Our target is a transthyretin-like family protein from the hookworm Necator americanus, and the sequence we use may be just one domain of it. The site is a patch of strands and neighbouring loops with a short helix at its edge, and we approach it with a 66-residue minibinder.

Here is the target: MLPLLLLCLVPLAAGLGRTQAVGVRGILICNDKPASDVEVKLYDEDKLSPDELMAAGKTDSRGHFEIKGHAAEFTSIEPKLNIYHDCDDGIKPCQRKLSIHIPDDYISSGEEPKKIFDFGTFQLAGKYAGETRDCLHRV

And here is the starting binder: QELVEVEFGGVPFKFTREEAELFEKMKKENPDFFKNLEKNEEGPKSRKKFFKTILKQLLFPEEELQ

Modelled complex:
């Protein structure tokens, strides 16, 4: 005789987590040049556990990127874009890592974003106070 | 400490002179990014929380985010 609790738990679990989607696009530049082959990662930030990777991509030869992802959480996701780059970094082995949160307006229910947040043209050569060094990601 | 009021997306912030200069420089270097952030149609309370996060990521050192 299967326990009735197993049947009741399946519907309840499906009702607690909701799939939420976000998308981001832009053009990355380094000074006067497109920042090509720059790795971008879209994360769902969590205060109590490690961030969840939702999507990864790289900029093209013109510095363009477009990246979309989704995650399931009971509460609203906290999407952020991580940009890993070497702009104005000389021969340093670890990359500059810039993290930028995405406006909540751009979070959609389901697996597909209804609108994409556009960074516009974003300058990587700037000195951003919140940036860090990432020695592990490149591998 | 003298504070300057700076409006971002219809939300007032109080900055030190150094913070206001960094904010102006950031806007000048990335005008499309800041213009597109201001298109956020969230209410003032939610906008203020989000803009504080962005300002910390771009203007303030990470240790000040405690």
């Amino acid at each position: 005789m299967l326990p009735l609790l197993l049947l009741c738990l399946v519907p309840l679990a499906a009702g607690l987590g909701r799939t939420q989607a976000v998308g981001v696009r832009g053009i990355l530049i380094c000074n006067d040049k497109p920042a090509s082959d720059v790795e971008v990662k879209l994360y769902d930030e969590d205060k109590l556990s490690p961030d969840e990777l939702m999507a990864a991509g790289k900029t093209d030869s013109r510095g363009h990127f477009e990246i979309k992802g989704h995650a399931a959480e009971f509460t609203s996701i906290e999407p952020k874009l991580n940009i890993y780059h070497d702009c104005d970094d000389g021969i340093k082995p670890c990359q500059r890592k810039l993290s930028i949160h995405i406006p909540d307006d751009y979070i959609s229910s389901g697996e597909e974003p209804k609108k994409i947040f556009d960074f516009g043209t974003f300058q990587l050569a700037g000195k951003y106070a919140g940036e860090t060094r990432d020695c592990l990601h490149r591998v | 400490q003298e504070l300057v009021e700076v409006e971002f997306g219809g939300v007032p912030f109080k900055f030190t002179r150094e913070e206001a200069e960094l904010f102006e420089k950031m806007k000048k270097e990335n005008p499309d990014f800041f213009k597109n952030l201001e298109k956020n149609e969230e209410g003032p309370k939610s906008r203020k929380k989000f803009f504080k996060t962005i300002l910390k990521q771009l203007l303030f050192p990470e240790e000040e985010l405690q």

The structures we discuss, and every change in binding, come from computation rather than measurement. Each candidate is made from the best design so far, which we call the template, and compared with it. Substitutions are always in the binder.

We begin with Leu65 to Ile, in the binder's tail, where the leucine has no steady contact with the target. According to the prediction, this candidate binds better than the starting design, so it becomes the template. The isoleucine makes no steady contact either, and elsewhere binder Asn30 loses its hydrogen bond to target Tyr128. The contacts do not explain the gain.

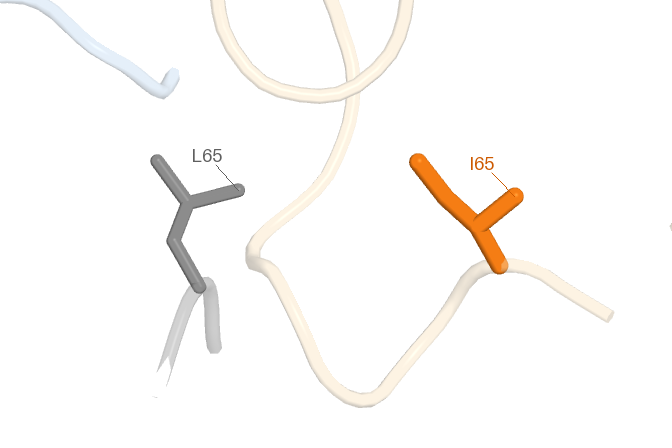
Leu65 to Ile, with the old side chain gray and the new one orange; target residues, blue in these close-ups, are too distant to appear here. Each close-up shows one of several predicted models, with close polar atoms joined by dashes; only those that persist from model to model count as bonds in the text.

Now take Glu29 to Asp together with Thr53 to Val. The glutamate, in the first helix, grazes target Gln123, and the threonine, in the third, rests on target His101. Of template and candidate, the better predicted binder is the template, by a wide margin. Both new residues keep those contacts, but binder Leu37 comes away from target Pro103. Valine may suit the polar histidine poorly, though we cannot separate its effect from the aspartate's.

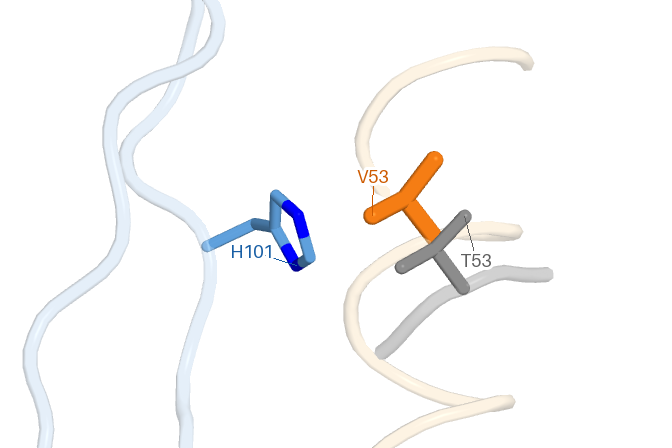
Thr53 to Val, beside target His101.

Next is Phe60 to Leu, in the loop after the third helix, where the ring only brushes target Ala129. Predicted affinity worsens. Leucine lightly touches target Ala129 and Gly130, while farther away binder Asn36 and Leu37 lose their packing on target Phe117 and Pro103, respectively. Perhaps the ring helps support the binder's own shape.

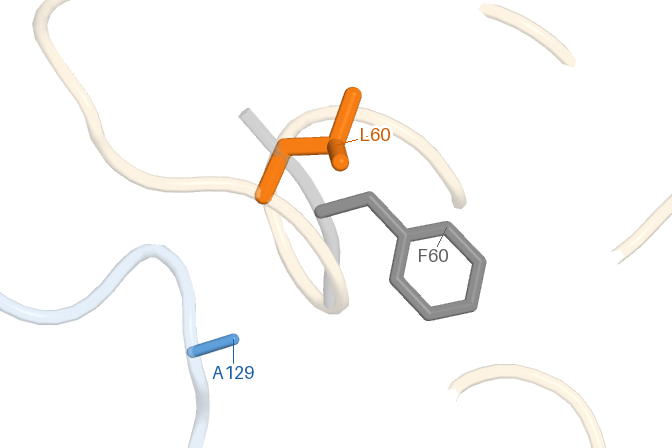
Phe60 to Leu, near target Ala129.

Binder Phe50, in the third helix, lies across target His101, Ile102 and Pro103. If you change Phe50 to Lys, predicted binding goes down. Of those residues, lysine reaches only the proline. A flexible chain with a charged tip is probably a poor stand-in for a broad ring on this stretch.

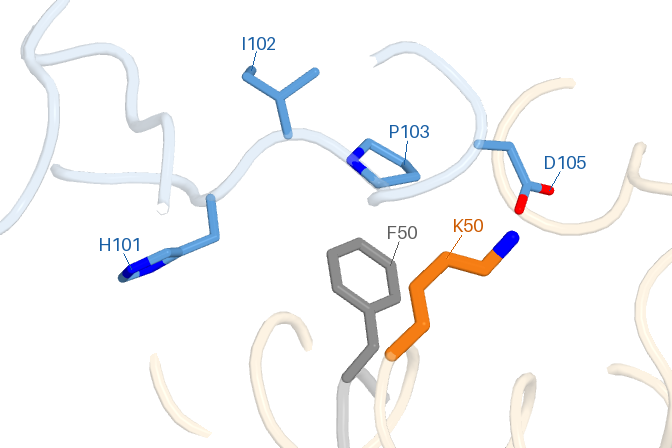
Phe50 to Lys, with target His101, Ile102, Pro103 and Asp105.

Now we combine Met26 to Glu, Thr53 to Arg and Pro61 to Lys. The methionine packs against target Tyr128, the threonine against target His101, and the proline just grazes target Ala129. The prediction has this candidate binding better than the template, and all three substitutions carry forward. Glu26 makes only light contact with the tyrosine, but Arg53 both packs on the histidine and hydrogen-bonds to it, and Lys61 settles against the alanine. Binder Asn30 also regains its bond to target Tyr128. Arginine's reach and polar tip plausibly suit a histidine with acidic neighbours, but the credit belongs to the set.

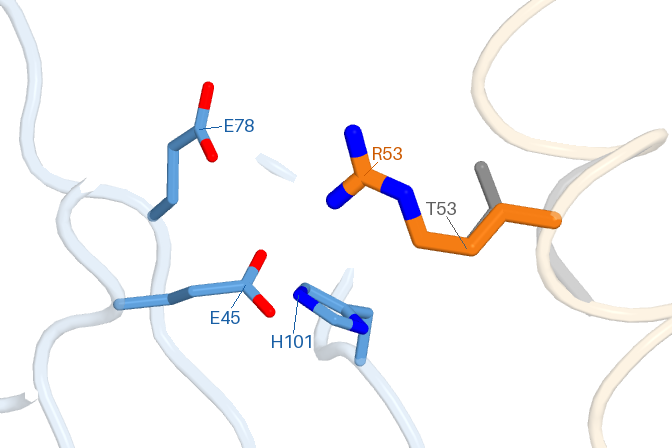
Thr53 to Arg, with target Glu45, Glu78 and His101.

Consider Leu59 to Tyr, at the end of the third helix, where the leucine has only a glancing contact with target Ala129. Between the two designs, the prediction strongly prefers the template. Tyrosine merely brushes target Tyr128 and Ala129, and binder Lys61 and Asn40 lose their packing on target Ala129 and Asp105, respectively. The larger ring may disturb how this end of the helix sits.

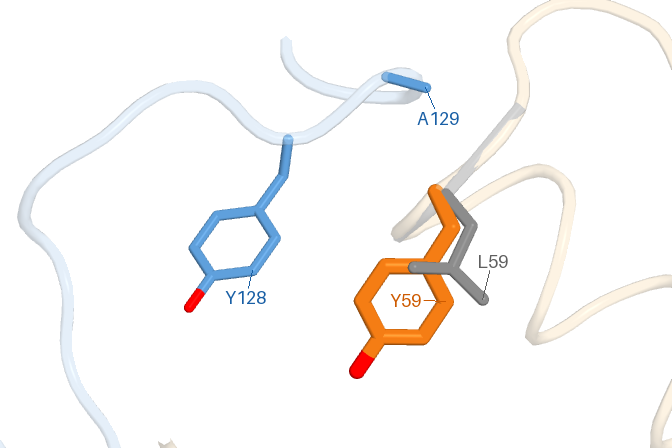
Leu59 to Tyr, near target Tyr128 and Ala129.

Then comes Phe33 to Tyr, in the second helix. This phenylalanine nestles among target Ile100, Phe117, Phe119 and Phe122, and its backbone hydrogen-bonds to that of Phe119. Computed affinity falls sharply. Tyrosine touches the same residues, but the backbone bond is gone, as is the bond from binder Gln57 to the backbone of target Ser99. The likely trouble is the added hydroxyl, which needs room and a polar partner, both scarce in a hydrophobic pocket.

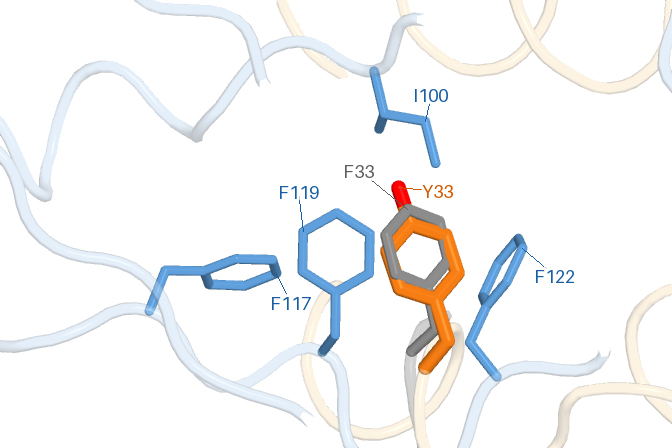
Phe33 to Tyr, among target Ile100, Phe117, Phe119 and Phe122.

Binder Asn30, in the loop between the first two helices, packs on target Phe122 and hydrogen-bonds to target Tyr128 and the backbone of Gln123. Change Asn30 to Leu, and predicted binding drops steeply. The candidate cannot be placed on the target with confidence, so we have no new contacts to read. Leucine is similar in size but has no amide, which suggests that those hydrogen bonds help locate the binder.

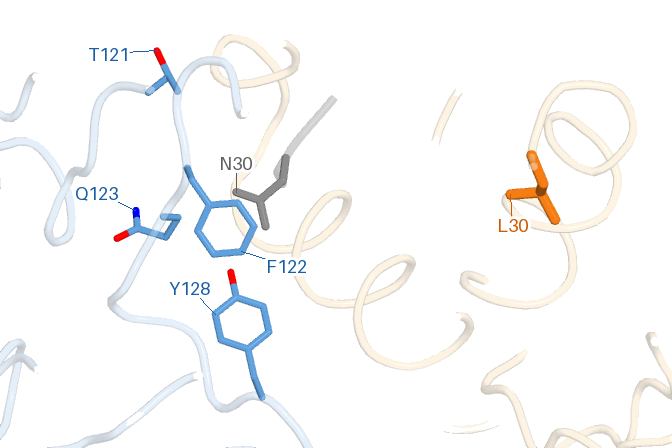
Asn30 to Leu, laid onto the template's pose beside target Thr121, Phe122, Gln123 and Tyr128.

We turn to Glu29 to Ile with Glu41 to Lys. In this template Glu29 rests against target Gln123, while Glu41, in the loop after the second helix, grazes target Asp105. According to the prediction, the candidate binds better, and it becomes our template. Ile29 keeps the packing on the glutamine, and Lys41 has no steady contact. Isoleucine may offer a better nonpolar surface, and lysine removes a negative charge near an aspartate; either or both could be helping.

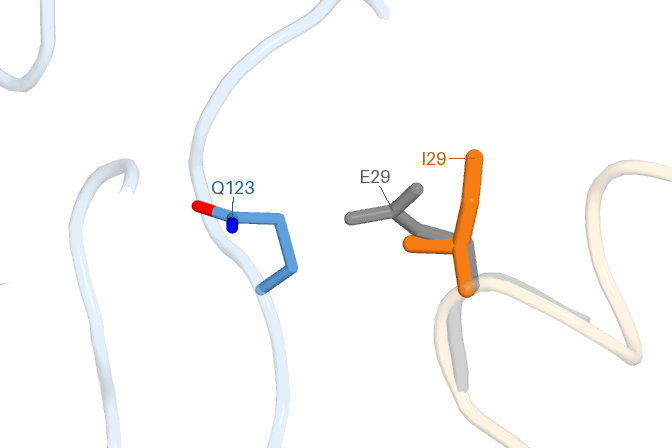
Glu29 to Ile, against target Gln123.

The next candidate pairs Ile29 to Tyr with Glu62 to Ile. The isoleucine lies on target Gln123, and the glutamate, in the tail, has no steady partner. Of the two designs, the template is by far the better predicted binder. Tyr29 reaches target Gly126 as well as Gln123, and Ile62 remains unengaged. However, the template's hydrogen bond from binder Glu26 to target Tyr128 disappears. The ring may crowd this corner, although the tail substitution could also contribute.

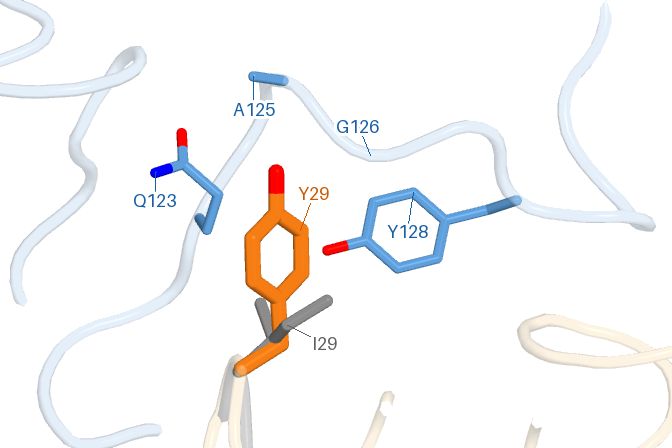
Ile29 to Tyr, with target Gln123, Ala125, Gly126 and Tyr128.

Now we have Arg17 to Lys, in the first helix, with Glu62 to Gly. Neither original residue touches the target steadily. Predicted affinity is about the same, and the template stays. The replacements make no steady contact either, so, despite small shifts elsewhere, this looks like a tolerated change away from the interface.

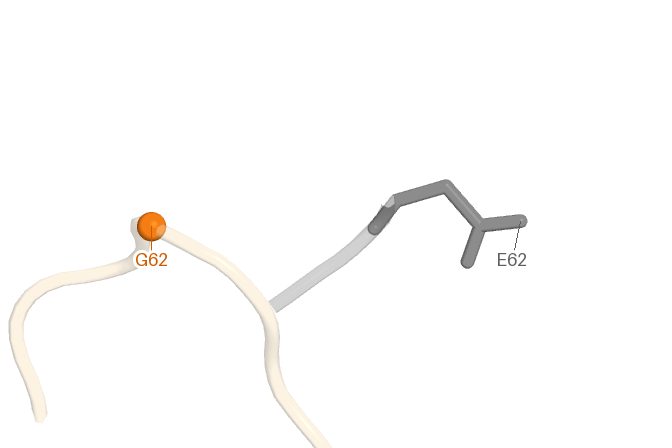
Glu62 to Gly, with no target residue near enough to draw.

Take Asn40 to Ile, Phe50 to Tyr and Glu62 to Gly together. The asparagine, a loop residue, packs on target Asp105, the phenylalanine covers target His101 through Pro103, and the glutamate is free. If you make these substitutions, predicted binding stays roughly put, so we keep the template. Ile40 packs on target Pro103, which binder Leu37 no longer does. Tyr50 preserves the ring's packing and adds a hydrogen bond to the backbone of target His101. A hydroxyl seems able to find a partner here, though the combination brings no net gain.

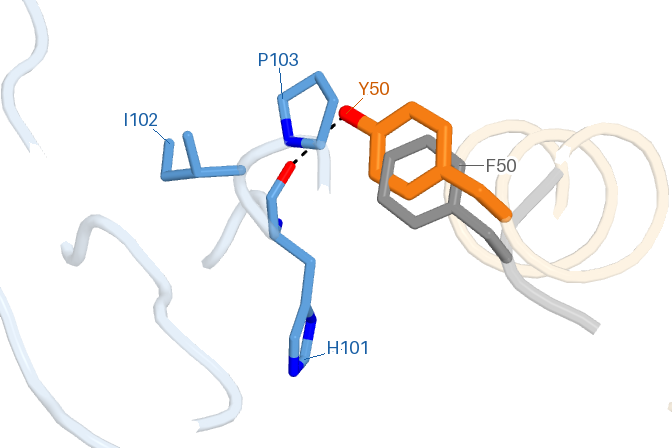
Phe50 to Tyr, along target His101, Ile102 and Pro103.

Next we combine Glu26 to Asp, Leu37 to Asn and Glu62 to Gly. Glu26 packs on target Tyr128 and hydrogen-bonds to it; Leu37, in the second helix, lies against target Pro103 and Phe117; Glu62 has no steady contact. The prediction has this candidate binding far worse than the template, with no reliable placement on the target. Since Gly62 appears in candidates that hold level, suspicion falls on the other two. Aspartate may be too short to reach the tyrosine, and asparagine puts a polar group on a hydrophobic patch.

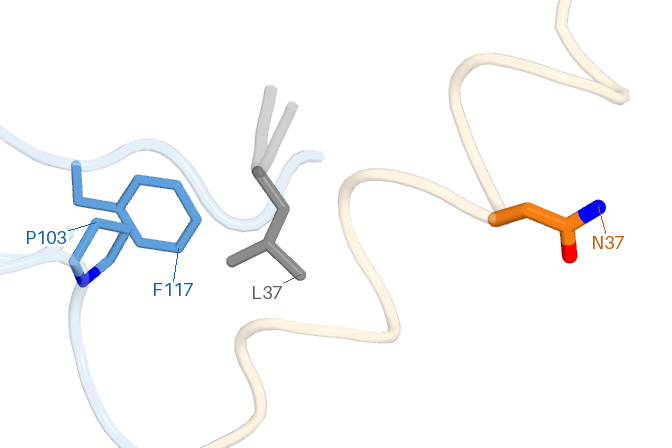
Leu37 to Asn, laid onto the template's pose near target Pro103 and Phe117.

Now try Ile54 to Val, in the third helix, where the isoleucine lightly touches target Ile100 and His101. Of the two, the better predicted binder is the template. Valine keeps those light contacts, but binder Leu37 loses its packing on target Phe117. The missing carbon may have helped support the neighbouring hydrophobic side chains.

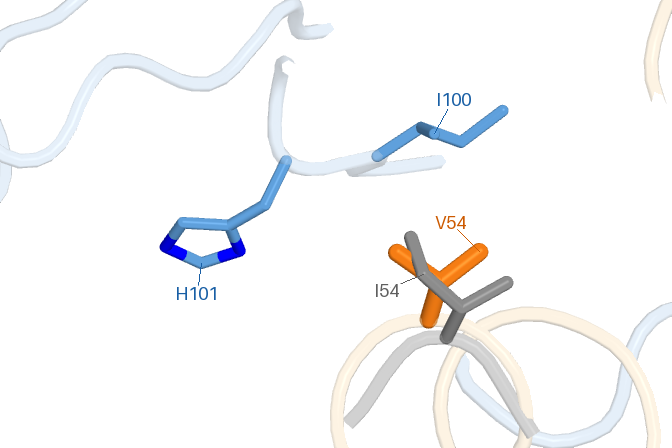
Ile54 to Val, near target Ile100 and His101.

Then we have Ile54 to Phe, Gln57 to Met and Lys61 to Glu. Ile54 grazes target Ile100 and His101, and Lys61 rests on target Ala129. Gln57, also in the third helix, packs on target Ile100 and hydrogen-bonds to the His101 side chain and the backbones of Ser99, His101 and Gly130. Computed affinity worsens greatly. Phe54 has no steady contact, and Glu61 stays on the alanine. Met57 packs on target Leu98 and Tyr128, keeping only the backbone bond to Gly130. Losing the glutamine's grip on the strand is a likely cause, though it is not tested alone.

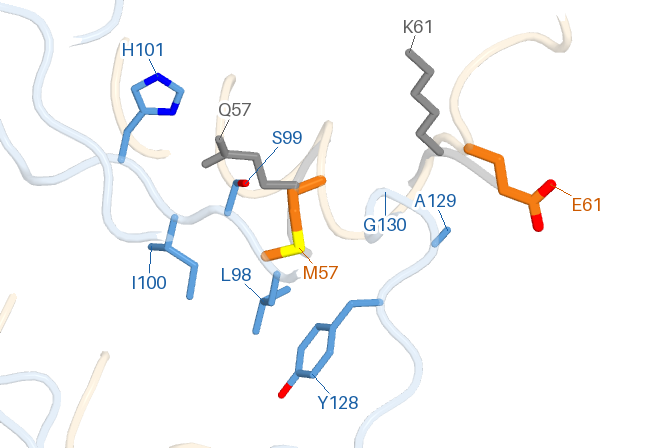
Gln57 to Met and Lys61 to Glu, with target Leu98 through His101 and Tyr128 through Gly130.

Here is Glu42 to Gly with Phe50 to Tyr. The glutamate sits in a loop without a steady target contact, and the phenylalanine spans target His101 through Pro103. Make both substitutions, and predicted binding goes down. Gly42 brushes target Asp105, while Tyr50 again keeps the packing and bonds to the backbone of target His101. Because that tyrosine is tolerated in other company, we might suspect the glycine of loosening the loop, but neither substitution is isolated.

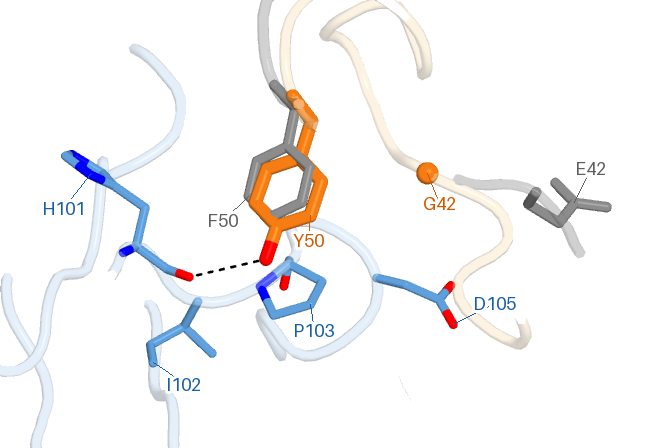
Phe50 to Tyr and Glu42 to Gly, with target His101, Ile102, Pro103 and Asp105.

Consider Leu37 to Met, Arg53 to Leu and Leu58 to Trp. Leu37 lies on target Pro103 and Phe117. Arg53 packs on and hydrogen-bonds to target His101, and in this template it also forms a salt bridge with target Glu45. Leu58, in the third helix, packs on target Ile100 and Tyr128 and makes a backbone hydrogen bond with Ala129. According to the prediction, the candidate binds far worse. Met37 keeps its partners, but Leu53 retains only the packing, and Trp58 merely skims target Ala129 and Gly130. Lost polar bonds and an oversized ring could each be responsible.

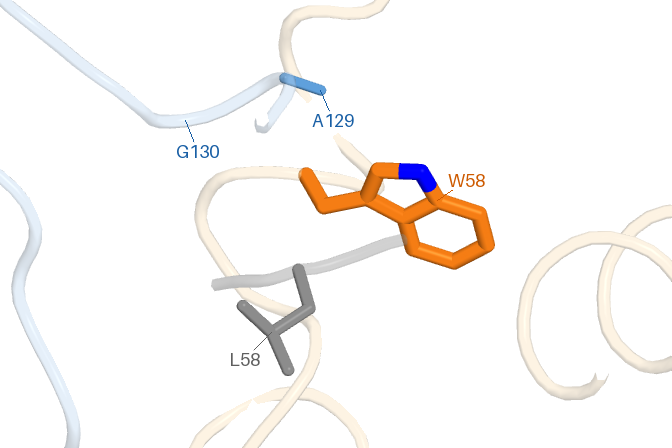
Leu58 to Trp, near target Ala129 and Gly130.

The best design overall is therefore the template that emerges from Glu29 to Ile and Glu41 to Lys. It also carries Met26 to Glu, Thr53 to Arg, Pro61 to Lys and Leu65 to Ile. It is predicted to bind far better than the starting design, and its interface is modelled with confidence.

Here is its sequence: QELVEVEFGGVPFKFTREEAELFEKEKKINPDFFKNLEKNKEGPKSRKKFFKRILKQLLFKEEEIQ

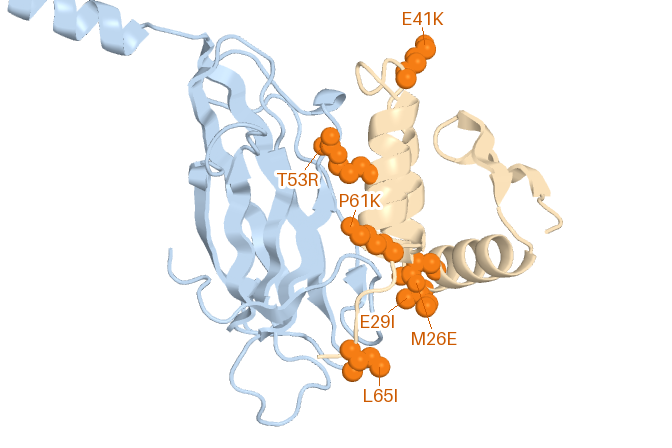
The whole final complex, with the target pale blue, the binder pale orange and the side chains that differ from the start shown as orange spheres.

So what does this target want? The predictions favor a hydrophobic centre, with binder Phe33 in the pocket of target Ile100, Phe117, Phe119 and Phe122, and an aromatic ring at binder position 50 across target His101 through Pro103. Leucines at binder positions 37 and 58 flank that centre, and position 54 does better with isoleucine than valine.

Around it, they favor polar side chains that can reach their partners: binder Asn30 to target Gln123 and Tyr128, Glu26 to target Tyr128, Gln57 to the strand at target Ser99 and His101, and Arg53 to target His101 and Glu45. Binder Ile29 against target Gln123, and lysines at binder positions 41 and 61, belong to the preferred combinations. Except for Asn30, the evidence for these choices comes from grouped substitutions.

The predictions advise against a hydroxyl on the ring at binder position 33, a lysine at 50, and nonpolar replacements for the hydrogen-bonding residues. Candidates with new bulky rings at binder positions 29, 54, 58 or 59 also fare poorly in the modelling. And they favor keeping binder Leu59 and Phe60, a reminder that a residue with only light contact is not necessarily free to change.